A tryptophan, large and aromatic, marks this site on a bacterial RES domain-containing protein. Beside it lie a short strand and a largely hydrophobic helix. The binder is a nanobody (VHH) of 121 residues.

Target sequence: MRTAWRIATDTPTYTADDPSGTGARITGGRWNRKGTPMVYAASSIALACLETLVHIGAGGLPLNRYLVRIDIPDDVWEAAGRLTAATAPIGWDAVPAGKVSLDAGEDWVAAGRSALLLVPSIVVPEEWNVLVNPAHAEAGRLGWGKVRRWVYDARYGGM

Starting nanobody: QVQLQESGGGLVQAGGSLRLSCAASGRINSSYIFGWFRQAPGTEREFVAAILWSSGSTYYADSVKGRFTISIDKAKNTVYLQMNSLKPEDTAVYYCAAIDLSGTYTVSIYWGQGTQVTVSS

Modelled complex:
């Protein structure tokens, strides 16, 4: 059993541990265009935290954040697609995200090759981000749960 | 609980350098991440750099990669931000942050009071 992590919010229509990929379907991301459901997770809590830090200004300090654990059966993990920083298509790390990483993620989803795609983190390219294709048959075998609240210190508000 | 005090801000011409310091008091454990954020008037606070206390691994915002270096001195419980090749858009109040990942039920973020950096053209 392997574990991936994400930091996510409760909304009026879905919870932080929602497995459907609705958030990324609405906004798009580095590996998905708007309209394609996908879940973005990190291979460690520290990486998940760092990923939030680089985006923290995009709406202030959010409330209703949780650390979400994703439990992955070993055979689902072993079947994952894998890109490394060395094997990923040139330009995957563009800022803002470009056609190269978007096409790679879209093609992976459309082909239905695996429930997971392991990709380099733009923050720490030697570590994995874990992408989940919620439409894949094996995605239902993943376990999802909120394990901690993501709470900002009250002293922040004094700014 | 960790308390943070920044220092080293000031006025500098474009192309110049400054080093910020963040002195941490209290108990620090291997699950801490330290970071620098900045905020210009009328903007949202943005991430600058982070460092894992245990490993010394570092992470940078794209806007500062190659110009800024975050480091730690564990003996002094101090985090540094070396800022080189400064630009007017780097002008902001810089905040040190400490993130404690060890909590059973919460993840806590502690902030310093901030230090002003002003880069003139």
């Amino acid at each position: 059993m392997r574990t991936a992590w994400r930091i996510a919010t409760d909304t009026p229509t879905y919870t932080a541990d929602d497995p459907s990929g609705t958030g990324a379907r609405i906004t798009g991301g580095r590996w998905n265009r708007k309209g394609t459901p996908m879940v973005y997770a990190a291979s460690s809590i520290a990486l998940a935290c760092l990923e939030t830090l680089v985006h923290i200004g995009a709406g202030g300090l959010p409330l209703n954040r949780y650390l979400v654990r994703i439990d992955i059966p070993d055979d689902v993990w072993e079947a994952a697609g894998r890109l490394t920083a060395a094997t990923a298509p040139i330009g995957w790390d563009a800022v803002p995200a470009g056609k190269v990483s978007l096409d790679a993620g879209e093609d992976w989803v459309a082909a239905g090759r695996s429930a997971l795609l392991l990709v380099p983190s733009i923050v720490v390219p030697e570590e994995w981000n874990v992408l989940v294709n919620p439409a894949h048959a094996e995605a239902g075998r993943l376990g999802w749960g909120k394990v901690r609240r993501w709470v900002y210190d009250a002293r922040y508000g004094g700014m | 609980q960790v308390q943070l005090q920044e220092s080293g801000g000031g006025l500098v011409q474009a192309g110049g350098s400054l080093r910020l310091s963040c002195a941490a008091s209290g108990r620090i454990n291997s699950s801490y991440i330290f970071g620098w954020f900045r905020q210009a008037p009328g903007t949202e606070r943005e991430f600058v750099a982070a460092i894992l206390w245990s490993s010394g691994s570092t992470y940078y915002a794209d806007s500062v990669k190659g110009r800024f270096t975050i480091s730690i001195d564990k003996a002094k419980n101090t985090v540094y931000l070396q800022m080189n090749s400064l630009k007017p858009e780097d002008t902001a109040v810089y905040y040190c942050a400490a993130i404690d990942l060890s909590g059973t039920y919460t993840v806590s973020i502690y902030w310093g009071q901030g230090t002003q950096v002003t880069v003139s053209s």

However plausible, the structures and binding effects described here are computed, not measured. Numbering runs sequentially along each chain, and residues belong to the nanobody unless marked as the target's. Each design is made from, and compared with, the best so far, called the template.

## Design 1

Problem: Comment on whether L52Y+L101Q favours or disfavours binding to the target.

Solution: It is predicted to disfavour binding strongly. In the template, L52 of CDR2 rests on target L50, and L101 of CDR3 nestles among target I45, A46, C49 and W150. The variant cannot be placed reliably. Polar glutamine may suit that greasy patch poorly, but the bulkier tyrosine could share the blame. Neither is kept.

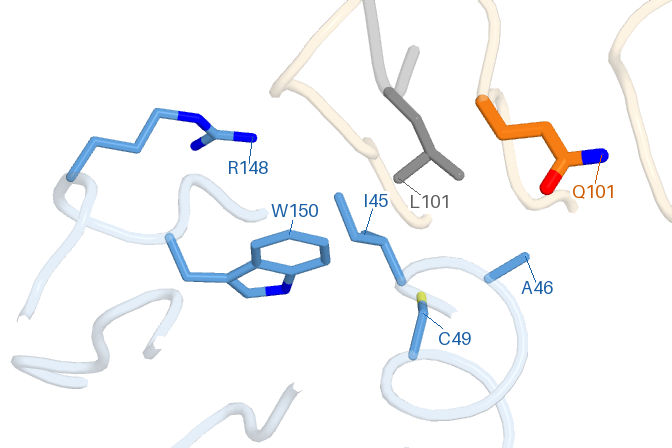
L101Q beside target I45, A46, C49, R148 and W150, with the old side chain gray, the new one orange and target residues blue. The close-ups each come from a single predicted structure, whose polar contacts are dashed; the text follows the consensus of the predictions, so the two can differ.

## Design 2

Problem: Predict the consequence of A50T for target engagement.

Solution: Probably weaker engagement, so the template stands. A50 of CDR2 only grazes target L50 and L53. Threonine adds a branch and a hydroxyl that may fit badly there, though no dependable binding geometry emerges to show it.

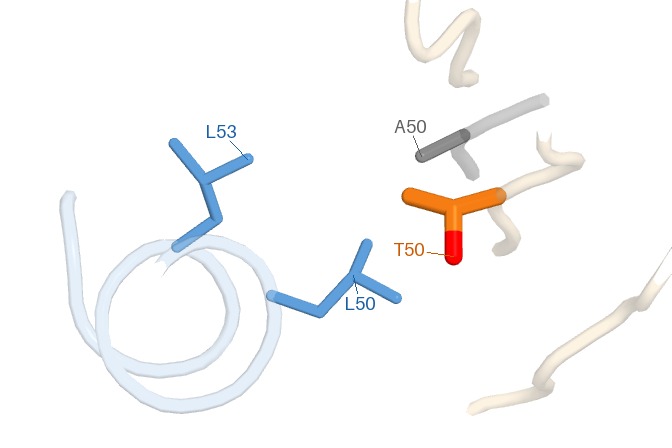
A50T near target L50 and L53.

## Design 3

Problem: Is binding to the target diminished in the I99F+T104W+V107W variant?

Solution: Yes, predicted binding is diminished. In the template's CDR3, I99 meets target C49 and L53, T104 hardly reaches the target, and V107 lies against target R148 and W150 while pairing its backbone with the target's. Three new aromatic side chains may crowd the loop, but the variant's position is uncertain and no culprit is isolated. The set is dropped.

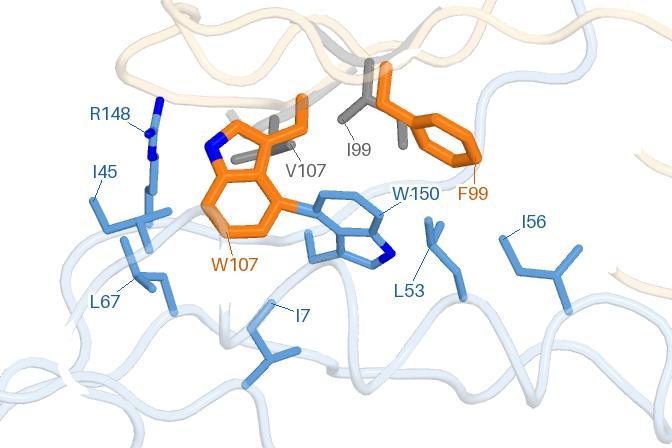
V107W and I99F with target I45, L53, I56, R148 and W150.

## Design 4

Problem: Does Y59A favour or disfavour binding?

Solution: It favours predicted binding and enters the template. Y59 of CDR2 leans on target V123, whereas alanine just brushes target L50, V54 and V123. Framework residues F37 and E44 also lose contacts. These losses do not explain the gain; perhaps the large ring hinders the nanobody's seating.

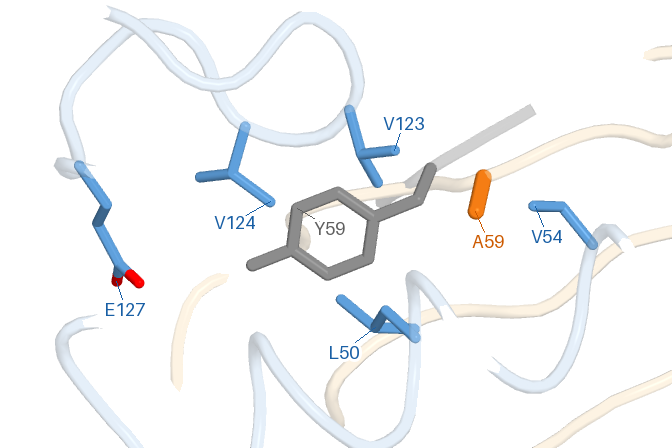
Y59A near target L50, V54 and V123.

## Design 5

Problem: What does S57G+I109R do to target engagement?

Solution: Much weaker engagement is expected, and the pair is discarded. S57 of CDR2 only skims target V124, while I109 of CDR3 sits against target Y152. The variant finds no convincing placement. Putting a charge at a hydrophobic contact is a plausible cause, although glycine may also loosen CDR2.

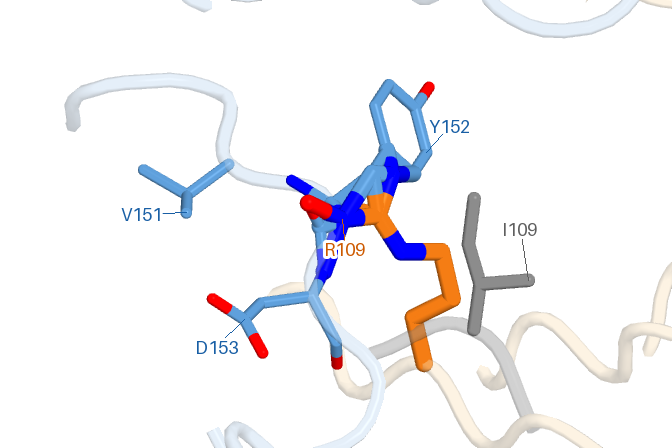
I109R with target V151, Y152 and D153.

## Design 6

Problem: Is binding diminished in the I33M+Y105L+S108D variant?

Solution: Yes, greatly so in the prediction. In the template, which stays, I33 of CDR1 fits against target A46, C49 and L50. In CDR3, Y105 pairs its backbone with target R149, and S108 has no lasting partner. Flexible methionine may fit the helix less snugly, but the changes are inseparable here and the modelled complex is unreliable.

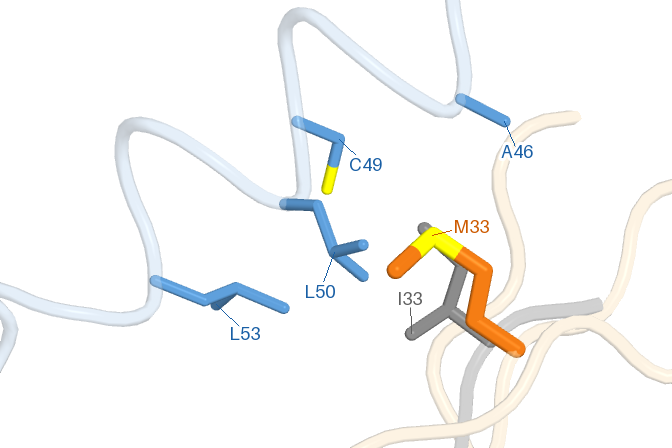
I33M beside target A46, C49, L50 and L53.

## Design 7

Problem: Comment on whether T104R+T106G+S108K favours or disfavours binding.

Solution: It is predicted to favour binding, and all three CDR3 changes carry forward. Position 104 still grazes target R148, and 108 still lacks a steady partner. G106 gains a backbone hydrogen bond to target R148, which threonine merely brushes. Glycine's freedom may let the loop turn to make this bond, but the credit belongs to the set.

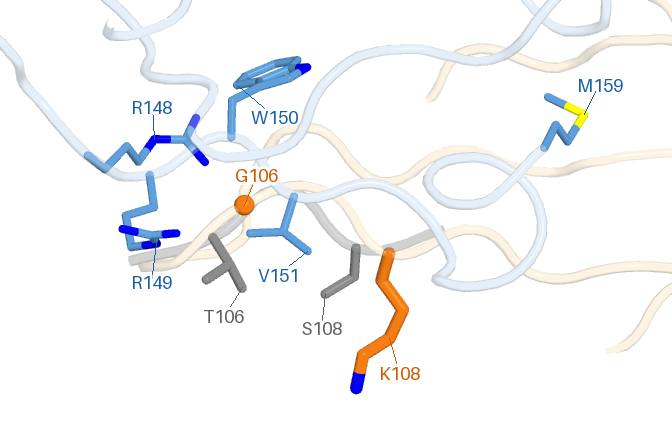
T106G and S108K with target R148, R149, W150, V151 and M159.

## Design 8

Problem: Predict the consequence of I109R alone for target engagement.

Solution: Probably far weaker engagement, so I109 stays. Isoleucine gives target Y152 a compact, nonpolar neighbour, and with long, charged arginine the nanobody has no trustworthy placement. This change alone could account for the result of design 5.

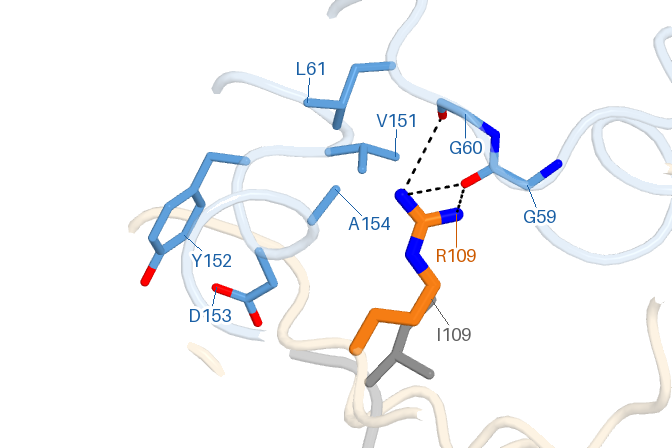
I109R near target L61, V151, Y152, D153 and A154.

## Design 9

Problem: Is binding diminished in the S57N variant?

Solution: No, predicted binding is about the same. Asparagine keeps serine's hydrogen bond to target E127 and adds contact with target V124, while A59 reaches target V123. Framework F47, however, loses target L53 and its backbone bond to target I56. Gains and losses may cancel, and the template keeps serine.

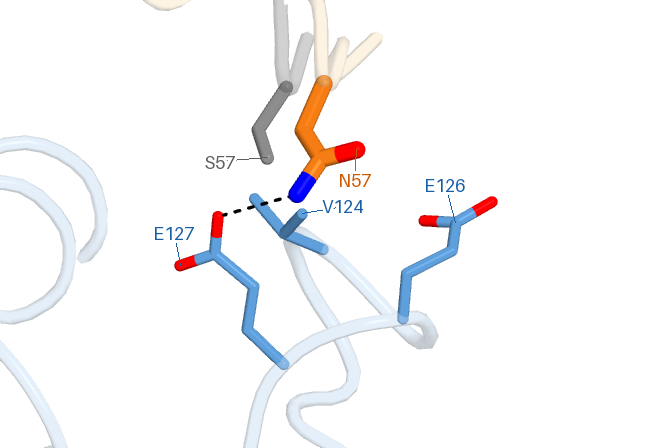
S57N beside target V124, E126 and E127.

## Design 10

Problem: Does I33Y+R104W favour or disfavour binding?

Solution: It heavily disfavours predicted binding and is set aside. I33 lies close against target A46, C49 and L50, whereas R104 scarcely meets target R148. A tyrosine too large for the helix face is the likelier cause, but the variant has no reliable pose and tryptophan is not cleared.

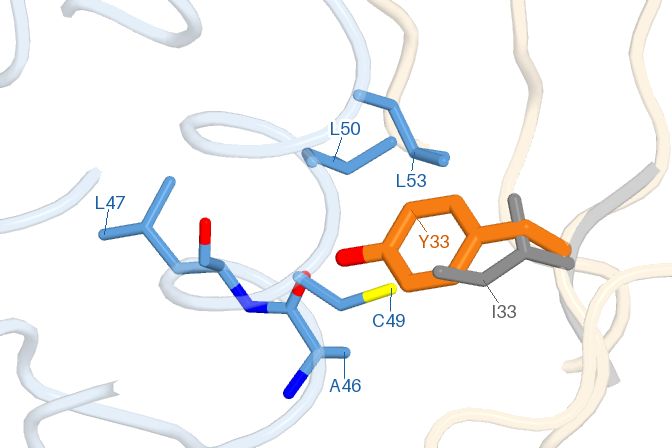
I33Y, laid onto the earlier design's pose, with target A46, L47, C49, L50 and L53.

## Design 11

Problem: Predict the consequence of L101P for target engagement.

Solution: Probably stronger engagement, making this the new template. Proline keeps leucine's contacts with target C49 and W150 and the backbone bond to target R148, while exchanging target A46 for I45. In CDR2, A50 settles on target L50 and S55 hydrogen-bonds to target E127, although framework F47 loses contacts. The compact ring may stiffen CDR3 in a useful shape.

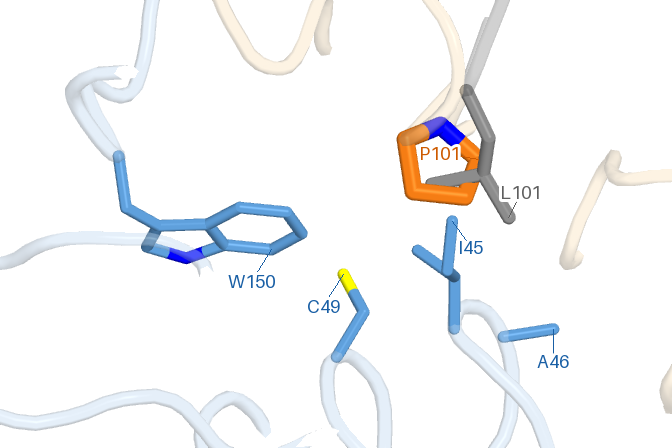
L101P among target I45, A46, C49 and W150.

## Design 12

Problem: Is binding diminished in the L52I+S57G+P101I variant?

Solution: Yes, computed binding is diminished, and the template holds. I52 retains target A46 and L50 but loses target E127, and G57 gives up the hydrogen bond to that same glutamate. I101 keeps proline's contacts and adds target A46. Lost rigidity in CDR3 or a poorer CDR2 fit could be responsible.

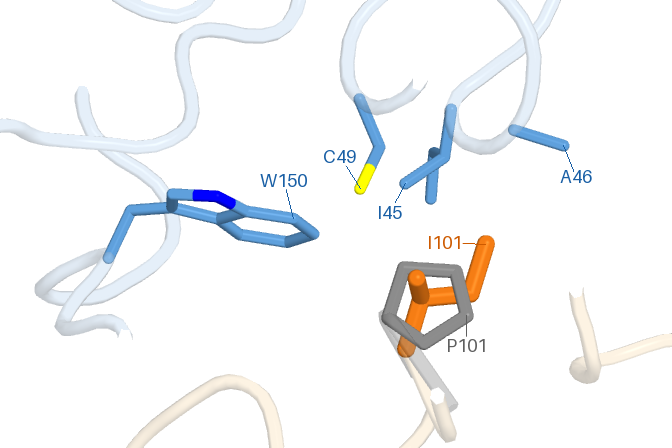
P101I among target I45, A46, C49 and W150.

## Design 13

Problem: Comment on whether I109R favours or disfavours binding in the present template.

Solution: It is predicted to disfavour binding sharply and is not adopted. Here I109 touches target Y152 and A154 and pairs its backbone with target D153 and R155. Arginine retains only the tyrosine contact, suggesting that this side chain also helps hold the two backbones together.

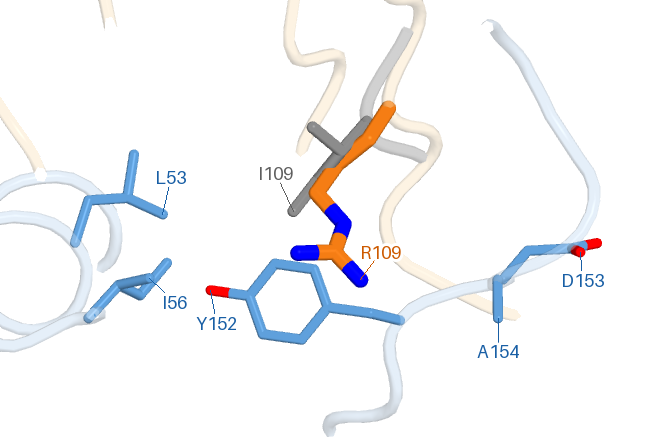
I109R with target L53, I56, Y152, D153 and A154.

## Design 14

Problem: How does S57Y+G103E affect target engagement?

Solution: Weaker engagement is expected, so neither change is kept. Tyrosine spreads over target V124, E126 and E127, but the hydrogen bonds from positions 55 and 57 to target E127 vanish. In CDR3, E103 preserves the backbone bond to target R148, while P101 loses target I45 and I109 its bond to target D153. Added bulk in either loop may shift the fit.

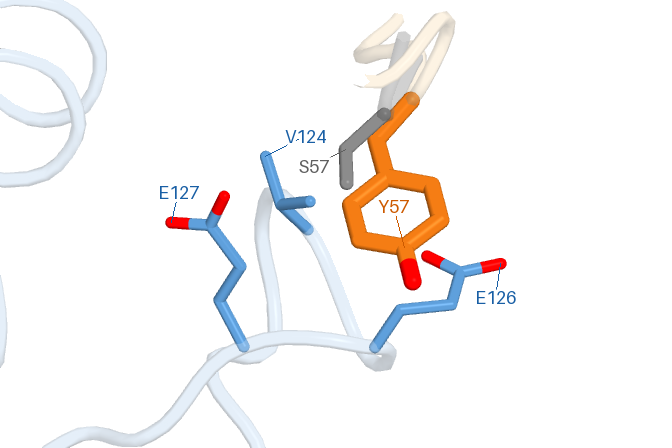
S57Y beside target V124, E126 and E127.

## Design 15

Problem: Is binding diminished in the S31D+S57G variant?

Solution: No; predicted binding is enhanced, and both changes join the template. Position 31 of CDR1 skims target A46 before and after. Glycine surrenders the hydrogen bond to target E127, and CDR3 loses contacts too, while A59 gains target L50. The contacts do not explain the improvement, and neither change can claim it alone.

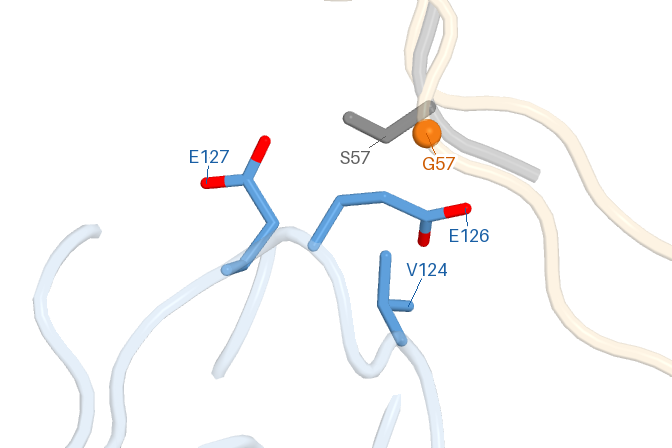
S57G near target V124, E126 and E127.

## Design 16

Problem: Does I99F+Y105T favour or disfavour binding?

Solution: It favours modelled binding, and the pair carries forward. Phenylalanine, like isoleucine, rests on target L53. Y105 brushes target V151, D153 and R155, and threonine only the first. I33 gains target L53, P101 regains target W150, and G103 recovers its bond to target R148. Together the changes may seat CDR3 better, which casts suspicion on the tryptophans of design 3.

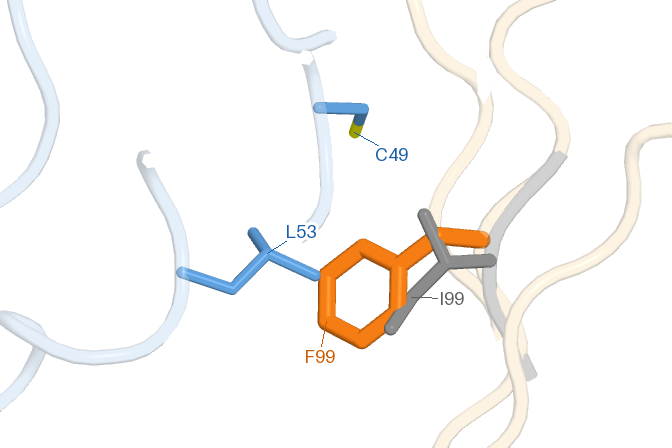
I99F with target C49 and L53.

## Design 17

Problem: Predict the consequence of P101F for target engagement.

Solution: Probably much weaker engagement, so proline remains. Phenylalanine keeps the same target partners and adds target A46, yet I33 loses target L53 and L52 loses target E127. The large ring may prop neighbouring loops away, besides removing proline's restraint.

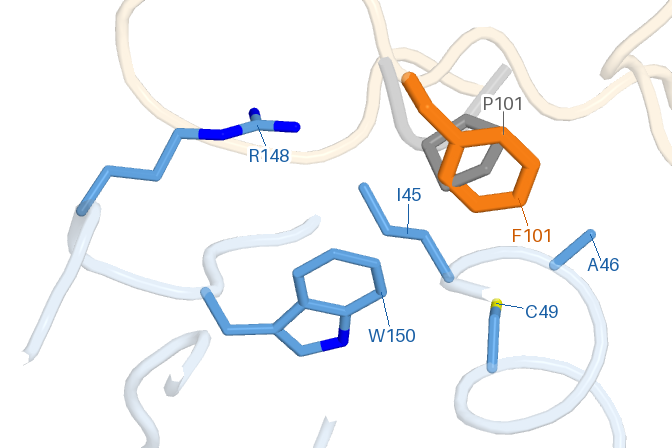
P101F among target I45, A46, C49, R148 and W150.

## Design 18

Problem: Is binding diminished in the I33L+A59F variant?

Solution: Yes, it is predicted to be diminished, leaving the template unchanged. Leucine holds target C49 and L50 but lets go of target A46 and L53. F59 adds target V54, while framework F37 and F47 lose their hold on target I56. Altered branching at 33 or renewed bulk at 59 could each contribute.

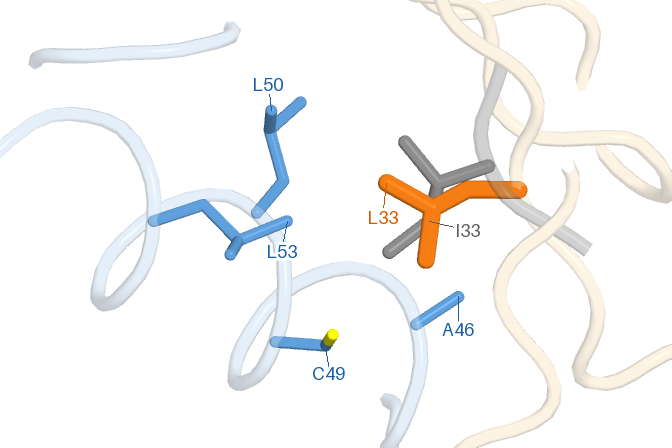
I33L beside target A46, C49, L50 and L53.

## What this target wants

The best design overall is design 16, predicted to bind far better than the starting nanobody. It carries S31D+S57G+Y59A+I99F+L101P+T104R+Y105T+T106G+S108K.

Final sequence: QVQLQESGGGLVQAGGSLRLSCAASGRINSDYIFGWFRQAPGTEREFVAAILWSSGGTAYADSVKGRFTISIDKAKNTVYLQMNSLKPEDTAVYYCAAFDPSGRTGVKIYWGQGTQVTVSS

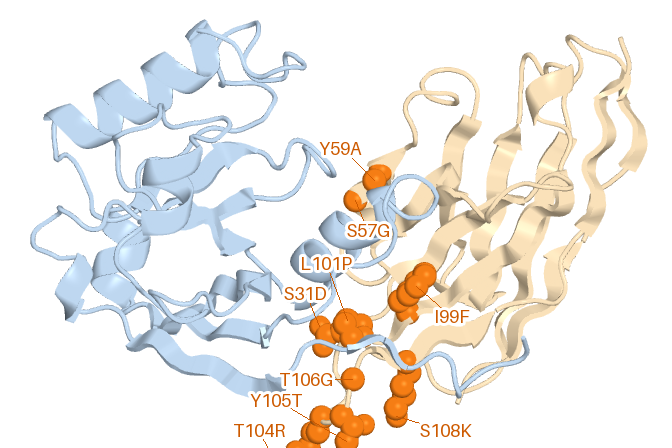
The whole final complex, target pale blue and binder pale orange, with side chains that differ from the start as orange spheres.

The predictions favour a closely fitted hydrophobic cover for the target helix: branched I33, small A50, aliphatic L52 and nonpolar F99, supported by framework F37 and F47. Beside target W150, compact proline fares best of the residues tried at 101. V107 pairs its backbone with the target strand and joins nonpolar I109 on target Y152, while the backbones of P101 and G103 bond to target R148. K108 and Y110 meet target Y156, and W111 meets target M159.

At the rim, the predictions favour alanine at 59 and accept glycine, serine or asparagine at 57, where a hydrogen bond appears dispensable. They argue against arginine at 109, phenylalanine at 101 and threonine at 50, and less directly against replacing I33. Extra contacts from a bigger side chain are a poor guide here, since they often come with losses elsewhere in the interface.